# Shaping a minibinder for pyridoxamine 5'-phosphate oxidase

The target is pyridoxamine 5'-phosphate oxidase from Actinomycetes.

Target sequence: MSEQHAPGASGPVARALDEEECLRLIAPGGIGRVAYSGRYDLTVLPVNFRLYEGDIVFRTEEGSTMDEDLRSGIPDAAYEVAFQVDDFDADTEQGWSVLVHGPAYHVVDEQEREALSGAGVRPWAPGERRLFFRIKPHRVSGRWVRGAEGEGGDE

Starting binder: MTAKEIKEKYFLLFKEIILSFVDDGGLIARFFEIFKIDDVDEREEKLKELLSKIFKKYQEIPEALGYLNALLRVYLIQKDDINAERRANQ

Predicted structure:
Amino acid sequence: MSEQHAPGASGPVARALDEEECLRLIAPGGIGRVAYSGRYDLTVLPVNFRLYEGDIVFRTEEGSTMDEDLRSGIPDAAYEVAFQVDDFDADTEQGWSVLVHGPAYHVVDEQEREALSGAGVRPWAPGERRLFFRIKPHRVSGRWVRGAEGEGGDE
Amino acid sequence: MTAKEIKEKYFLLFKEIILSFVDDGGLIARFFEIFKIDDVDEREEKLKELLSKIFKKYQEIPEALGYLNALLRVYLIQKDDINAERRANQ
Repeated sequence: MSEQHAPGASGPVARALDEEECLRLIAPGGIGRVAYSGRYDLTVLPVNFRLYEGDIVFRTEEGSTMDEDLRSGIPDAAYEVAFQVDDFDADTEQGWSVLVHGPAYHVVDEQEREALSGAGVRPWAPGERRLFFRIKPHRVSGRWVRGAEGEGGDE
Repeated sequence: MTAKEIKEKYFLLFKEIILSFVDDGGLIARFFEIFKIDDVDEREEKLKELLSKIFKKYQEIPEALGYLNALLRVYLIQKDDINAERRANQ
């Protein structure tokens, strides 16, 4: 069965990834992008993230724009944000992209902060007042973009 | 911007959003009760409690997510105005 069945198909061919594939691809962590509607601006910022207990966890600097835009102080309240990560090889024109939508919680509980630090979510220098955010994956989608190598029977 | 002007501005902004999607008469009534409070610290604490309840009730309803984000946005902008008013009255 050919994946090339759409009329007018041209350029790289994309395959949808299911949630399990998406979560596996992003499990090593790395650099992603968080997009949100802040107090005054629509913003996209890069973050160093890890997966922890199924959630996307990253840290931000206390007092930063992201901290101030997303920190409400309201129990159980969180902005719905978008989070994106990819790994694309421009030479082969293949790779993947994962998009996550979900609420971003500021981690305020001291025991939870200690657990995140101790679980290898890269701890900051001792005494540093870095803040953690968790994005709970509400919706997860992804695409594999293939070139000749990824197409198998590239006819 | 005075404390009174902040209260009036944010009553109208929160009201517009809350009445757009909240269908719980108790939560709506509580909102109106909270904005009768003149003391900014007391009003702020009770508003946080109300918003927490609204989030708990509506956060799993996809059609409400945009309104919930708007509530948080207005809440944070209100805090900016409150802080500016406090600095002006030092």

Every structure and outcome here is a computational prediction, not an assay result.

## The target loop from Ser72 to Ala78

Would Lys48→Arg/Tyr75→Asn strengthen the binder's grip? No, predicted binding stays roughly where it was. Arg48, on helix 3, reaches the target's Pro75 as well as Ile74, while the small Asn75, on helix 4, gives up most of tyrosine's packing against Ile74. Gains and losses may cancel, and the starting design remains the current lead.

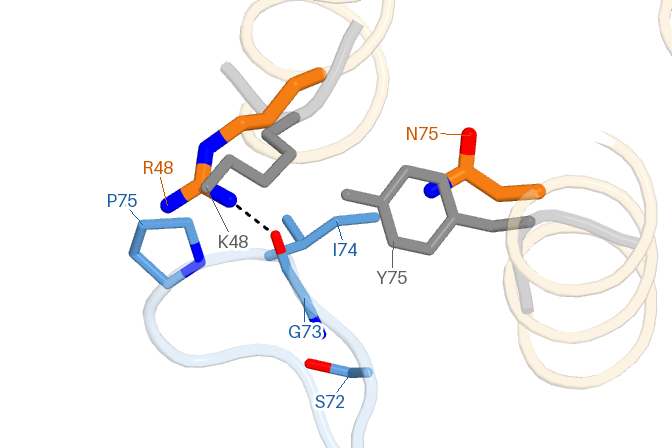
Lys48→Arg/Tyr75→Asn beside target Ile74 and Pro75, with old side chains gray, new ones orange and target residues blue. Here and below, any dashes link polar atoms that lie close in one sampled model; the text follows the consensus of the predictions, so the two can differ.

Does Gln59→Arg/Leu72→Ile improve affinity? Yes, predicted affinity improves, and both changes carry forward. On helix 4, Ile72 still rests against target Ala77 and Tyr79 but lets go of Ala78. Arg59, like the glutamine before it, only grazes the target. These contacts do not explain the gain.

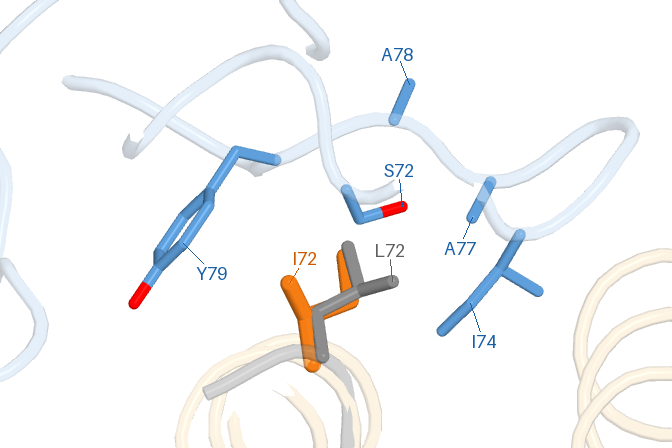
Leu72→Ile with target Ala77, Ala78 and Tyr79.

Would skipping Phe55→Trp/Tyr75→Leu/Ile77→Thr mean missing a better binder? No, modelled binding declines sharply. Phe55 meets only target Ala77, whereas tryptophan also reaches Asp76 and hydrogen-bonds to the backbone of Ala78. Leu75 keeps contact with target Ile74, but Thr77 loses isoleucine's packing against target Arg39 and Tyr40. The binder's Ile72 and Leu76 also lose partners, so losses along helix 4 may outweigh the new bond.

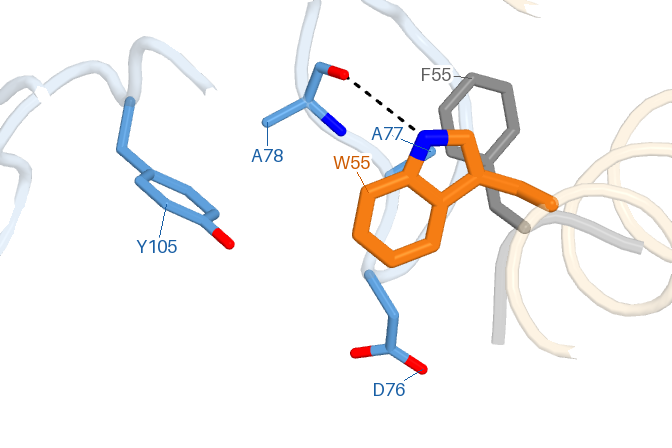
Phe55→Trp with target Asp76, Ala77 and Ala78.

## Helix 4, between the target's Glu80 and Arg39

Is Lys48→Arg/Asn69→Leu/Asp80→Pro worse at binding than the current lead? Yes, it is predicted to be far worse, with no reliable placement on the target. Leucine cannot reproduce Asn69's side-chain hydrogen bond to the backbone of target Glu80. Proline can make neither Asp80's salt bridge to target Arg39 nor its hydrogen bond to Tyr40. Losing both polar anchors is a plausible cause.

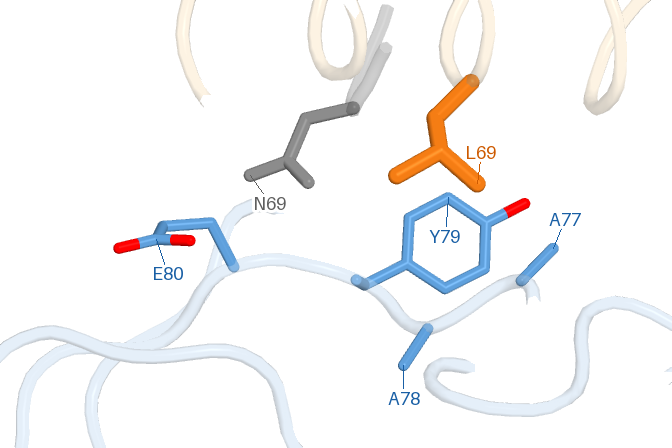
Asn69→Leu with target Tyr79 and Glu80.

Does Arg73→Ile/Leu76→Met/Lys79→Arg give a better, worse or equivalent binder? A worse one, by prediction. Arg73 hydrogen-bonds to the backbone of target Gly38 and Arg39, while the nonpolar Ile73 leans on target Tyr79 instead. Met76 keeps target Arg39 and Ser72 but loses Asp69, and binder position 79 loses its faint touch on Ser72. The missing hydrogen bonds may matter most, though this step does not isolate them.

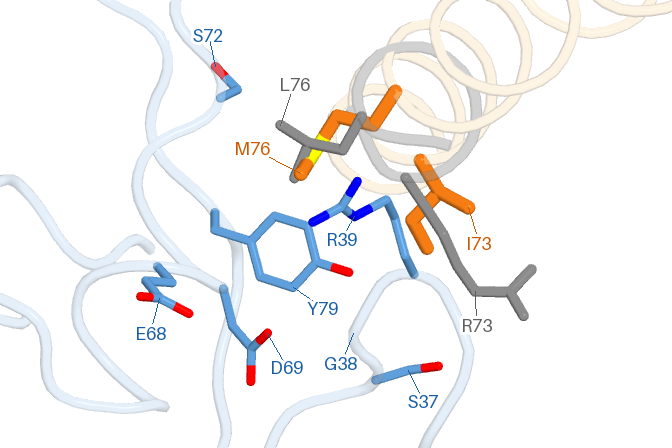
Arg73→Ile/Leu76→Met with target Gly38, Arg39, Asp69 and Tyr79.

How does Asn69→Tyr/Leu76→Trp compare with the current lead? Its computed affinity falls far short, and no dependable bound structure emerges. In the lead, Asn69 fits against target Tyr79 and Glu80, and Leu76 against target Arg39, Asp69 and Ser72. Two large rings may be hard to accommodate together, and the asparagine's hydrogen bond is probably lost.

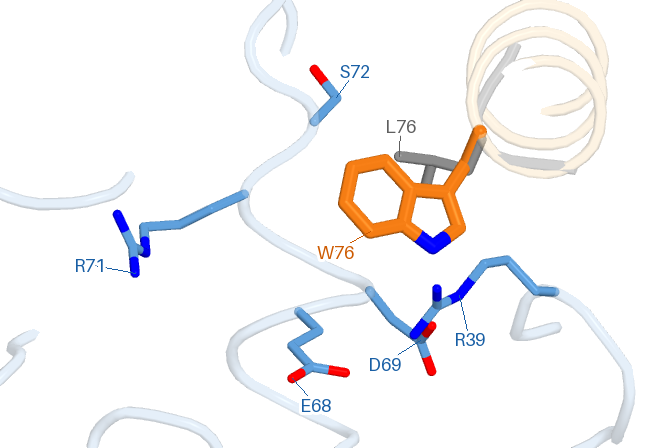
Leu76→Trp, laid onto the earlier design's pose, with target Arg39, Asp69 and Ser72.

Would Arg73→Glu/Leu76→Phe tighten the grip? No, the predicted grip is much weaker, and the binder's position becomes uncertain. Glutamate might seem a good match for target Arg39, but it cannot donate the hydrogen bonds that Arg73 gives to the target backbone there. Phenylalanine also puts a rigid ring where leucine fits against Arg39. Either change could contribute.

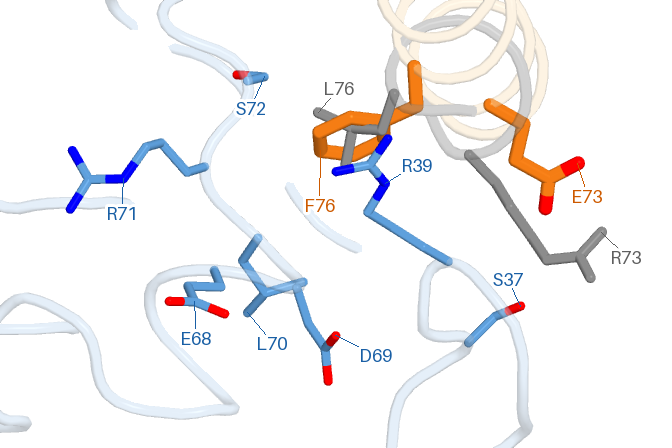
Arg73→Glu/Leu76→Phe with target Arg39, Asp69 and Ser72.

## Where helices 3 and 4 share the surface

Can you tell whether Ser52→Val/Leu65→His/Arg73→Gln improves affinity? Computed affinity drops steeply. His65 adds a hydrogen bond to target Glu80, which leucine only packs against. However, Val52 loses serine's bond to the backbone of target Pro75, and Gln73 bonds to target Gly38 but no longer to Arg39. The salt bridge from binder Lys56 to target Asp76 also disappears. The new bond apparently cannot offset these losses.

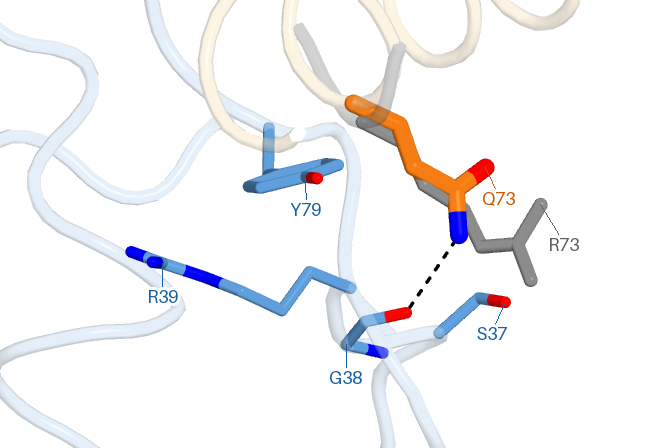
Arg73→Gln with target Gly38, Arg39 and Tyr79.

If Leu51→Arg/Leu76→Tyr/Asp80→Glu were left out, would a better binder be missed? No, expected binding declines greatly, with no trustworthy model of the complex. Arginine brings a charge to Leu51's hydrophobic contact with target Ile74. Near target Arg39, tyrosine adds bulk and glutamate lengthens the acid that forms the salt bridge. Any of these might spoil the fit.

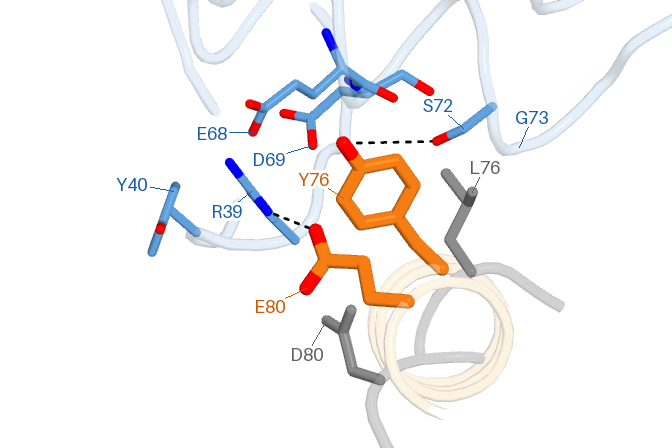
Leu76→Tyr/Asp80→Glu with target Arg39, Tyr40 and Asp69.

Is Leu12→Glu/Ala29→Lys/Leu65→Arg worse at binding than the current lead? No, it is predicted to be better, and it becomes the lead. Where Leu65 lies against target Glu80, Arg65 reaches target His138, despite approaching the like charge of Arg139. Binder positions 12 and 29, on helices 1 and 2, have no lasting target contact before or after. Their new charges may suit the binder's own surface, so the credit cannot go to Arg65 alone.

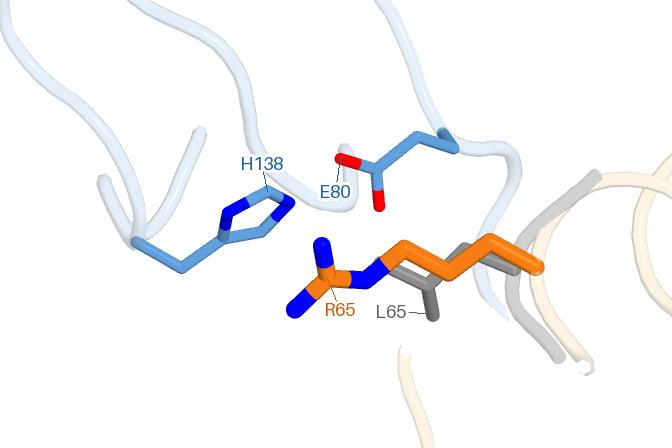
Leu65→Arg with target Glu80 and His138.

## Around the target's Ile74 and Asp76

How would you rate Thr2→Ser/Leu13→Arg/Tyr75→Phe: better, worse or equivalent? Modelled binding is better, and all three changes carry forward. Phe75 sits against target Ile74 just as tyrosine does, and a ring without a hydroxyl may suit that nonpolar neighbor. Binder positions 2 and 13 still make no stable contact, so the source of the gain is unclear.

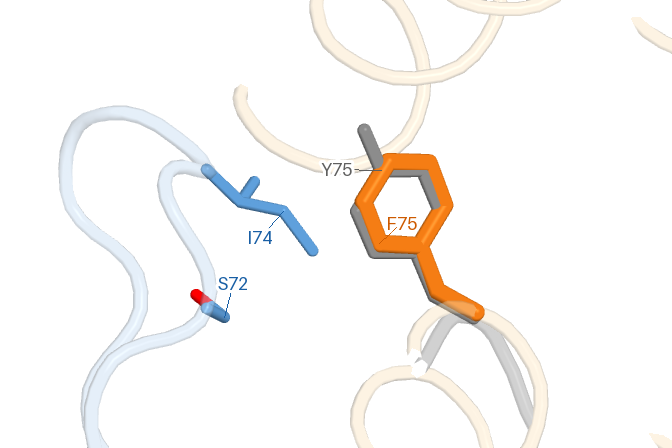
Tyr75→Phe with target Ser72 and Ile74.

Where does Leu51→Val/Lys56→Asp/Phe75→Val stand against the current lead? It falls far short in predicted affinity. Both valines, though smaller, still meet target Ile74. Asp56 replaces the salt bridge to target Asp76 with a pair of nearby negative charges, and binder Ser52 loses its hydrogen bond to that same aspartate. Repulsion is a likely contributor.

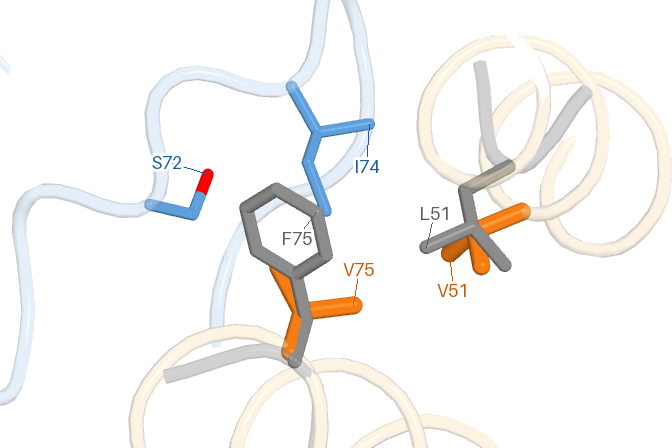
Leu51→Val/Phe75→Val with target Ser72 and Ile74.

## Across the target's Arg39 and Asp76 loops

Would Phe55→Ile/Lys56→Ser/Arg73→Lys strengthen binding? No, the computed grip weakens greatly. Ile55 retains contact with target Ala77, but the short, neutral Ser56 cannot form the salt bridge to target Asp76. Lys73 stays against target Arg39 while losing arginine's contact with Gly38 and the hydrogen bond it makes to Tyr79 in this lead. Keeping the charge thus does not preserve arginine's contacts.

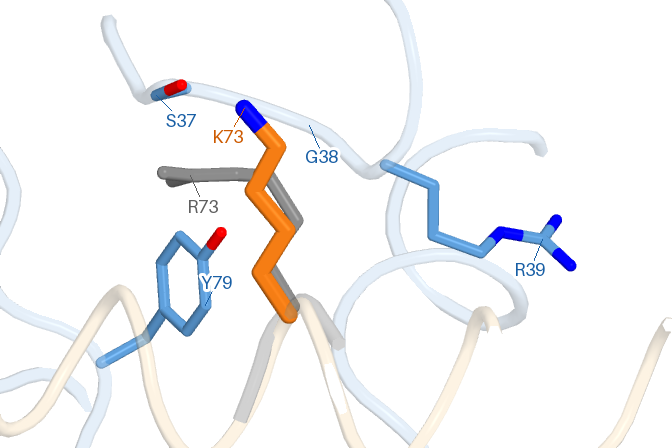
Arg73→Lys with target Gly38, Arg39 and Tyr79.

Does Lys48→Arg/Leu76→Trp/Ile77→Gly raise affinity? No, modelled affinity drops sharply. Arg48 settles onto target Ile74 and Pro75, which lysine only brushes. Trp76 trades leucine's contact with target Asp69 for hydrogen bonds to the backbone of Arg71 and Ser72. Yet Gly77 abandons target Arg39 and Tyr40, and binder Asp80 loses its bond to Tyr40. These losses, perhaps with glycine's tendency to loosen helices, seem to outweigh the gains.

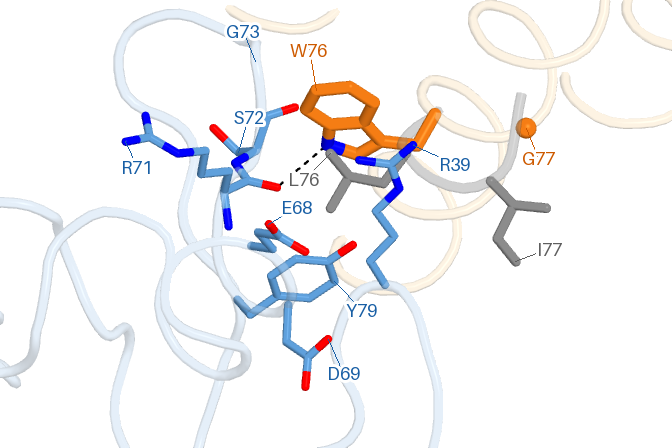
Leu76→Trp/Ile77→Gly with target Arg39, Asp69, Arg71 and Ser72.

Would passing over Lys48→Glu/Lys56→Phe/Asn69→Gln mean missing a better binder? No, predicted binding declines steeply, leaving no convincing bound arrangement. Lys48 only skims the target, but phenylalanine cannot replace Lys56's salt bridge to target Asp76. Glutamine may also be too long to copy Asn69's bond to the backbone of target Glu80. The current lead stands.

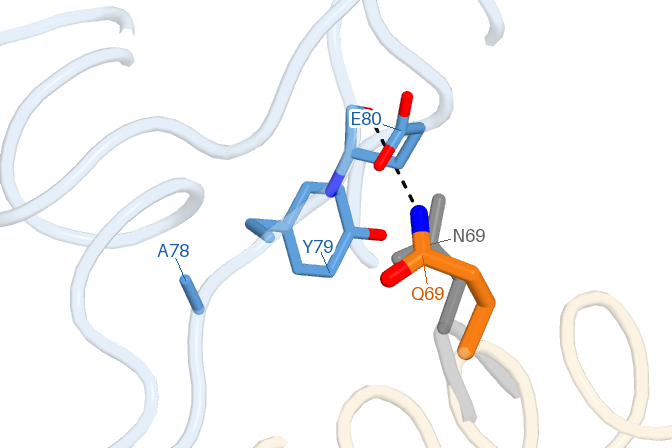
Asn69→Gln with target Ala78, Tyr79 and Glu80.

## The whole interface

The best design carries Thr2→Ser/Leu12→Glu/Leu13→Arg/Ala29→Lys/Gln59→Arg/Leu65→Arg/Leu72→Ile/Tyr75→Phe. It is predicted to bind far better than the start, through a confidently modelled interface.

Final binder: MSAKEIKEKYFERFKEIILSFVDDGGLIKRFFEIFKIDDVDEREEKLKELLSKIFKKYREIPEARGYLNALIRVFLIQKDDINAERRANQ

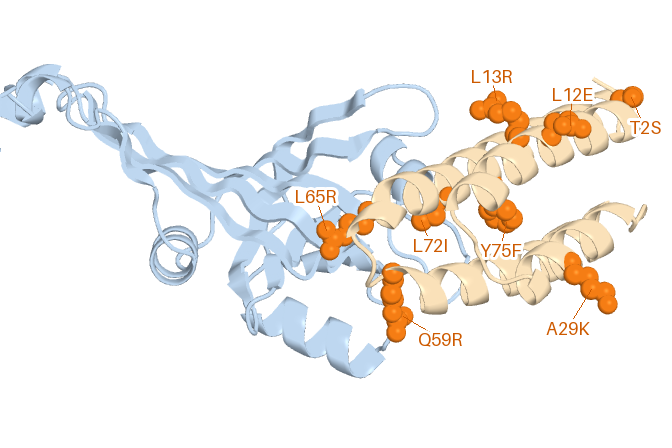
The final complex, with the target pale blue, the binder pale orange and side chains that differ from the start as orange spheres.

On helix 3, the predictions favor nonpolar Leu51 and Phe55 against target Ile74 and Ala77, a small hydrogen-bonding Ser52 at target Pro75 and Asp76, and a positive Lys56 opposite Asp76.

On helix 4, they favor three polar anchors: Asn69 at the backbone of target Glu80, Arg73 among target Gly38, Arg39 and Tyr79, and Asp80 at target Arg39 and Tyr40. The binder's Ile72, Phe75, Leu76 and Ile77 supply nonpolar packing between them, while Arg65 lies against target Glu80 and His138. Binder positions 65, 72 and 75 each accept more than one side chain.

The predictions disfavor variants that replace those anchors or Lys56, put an aromatic ring at position 76, or shrink Ile77, even when new hydrogen bonds appear. Because every step combines changes, these preferences are inferred from patterns rather than isolated effects.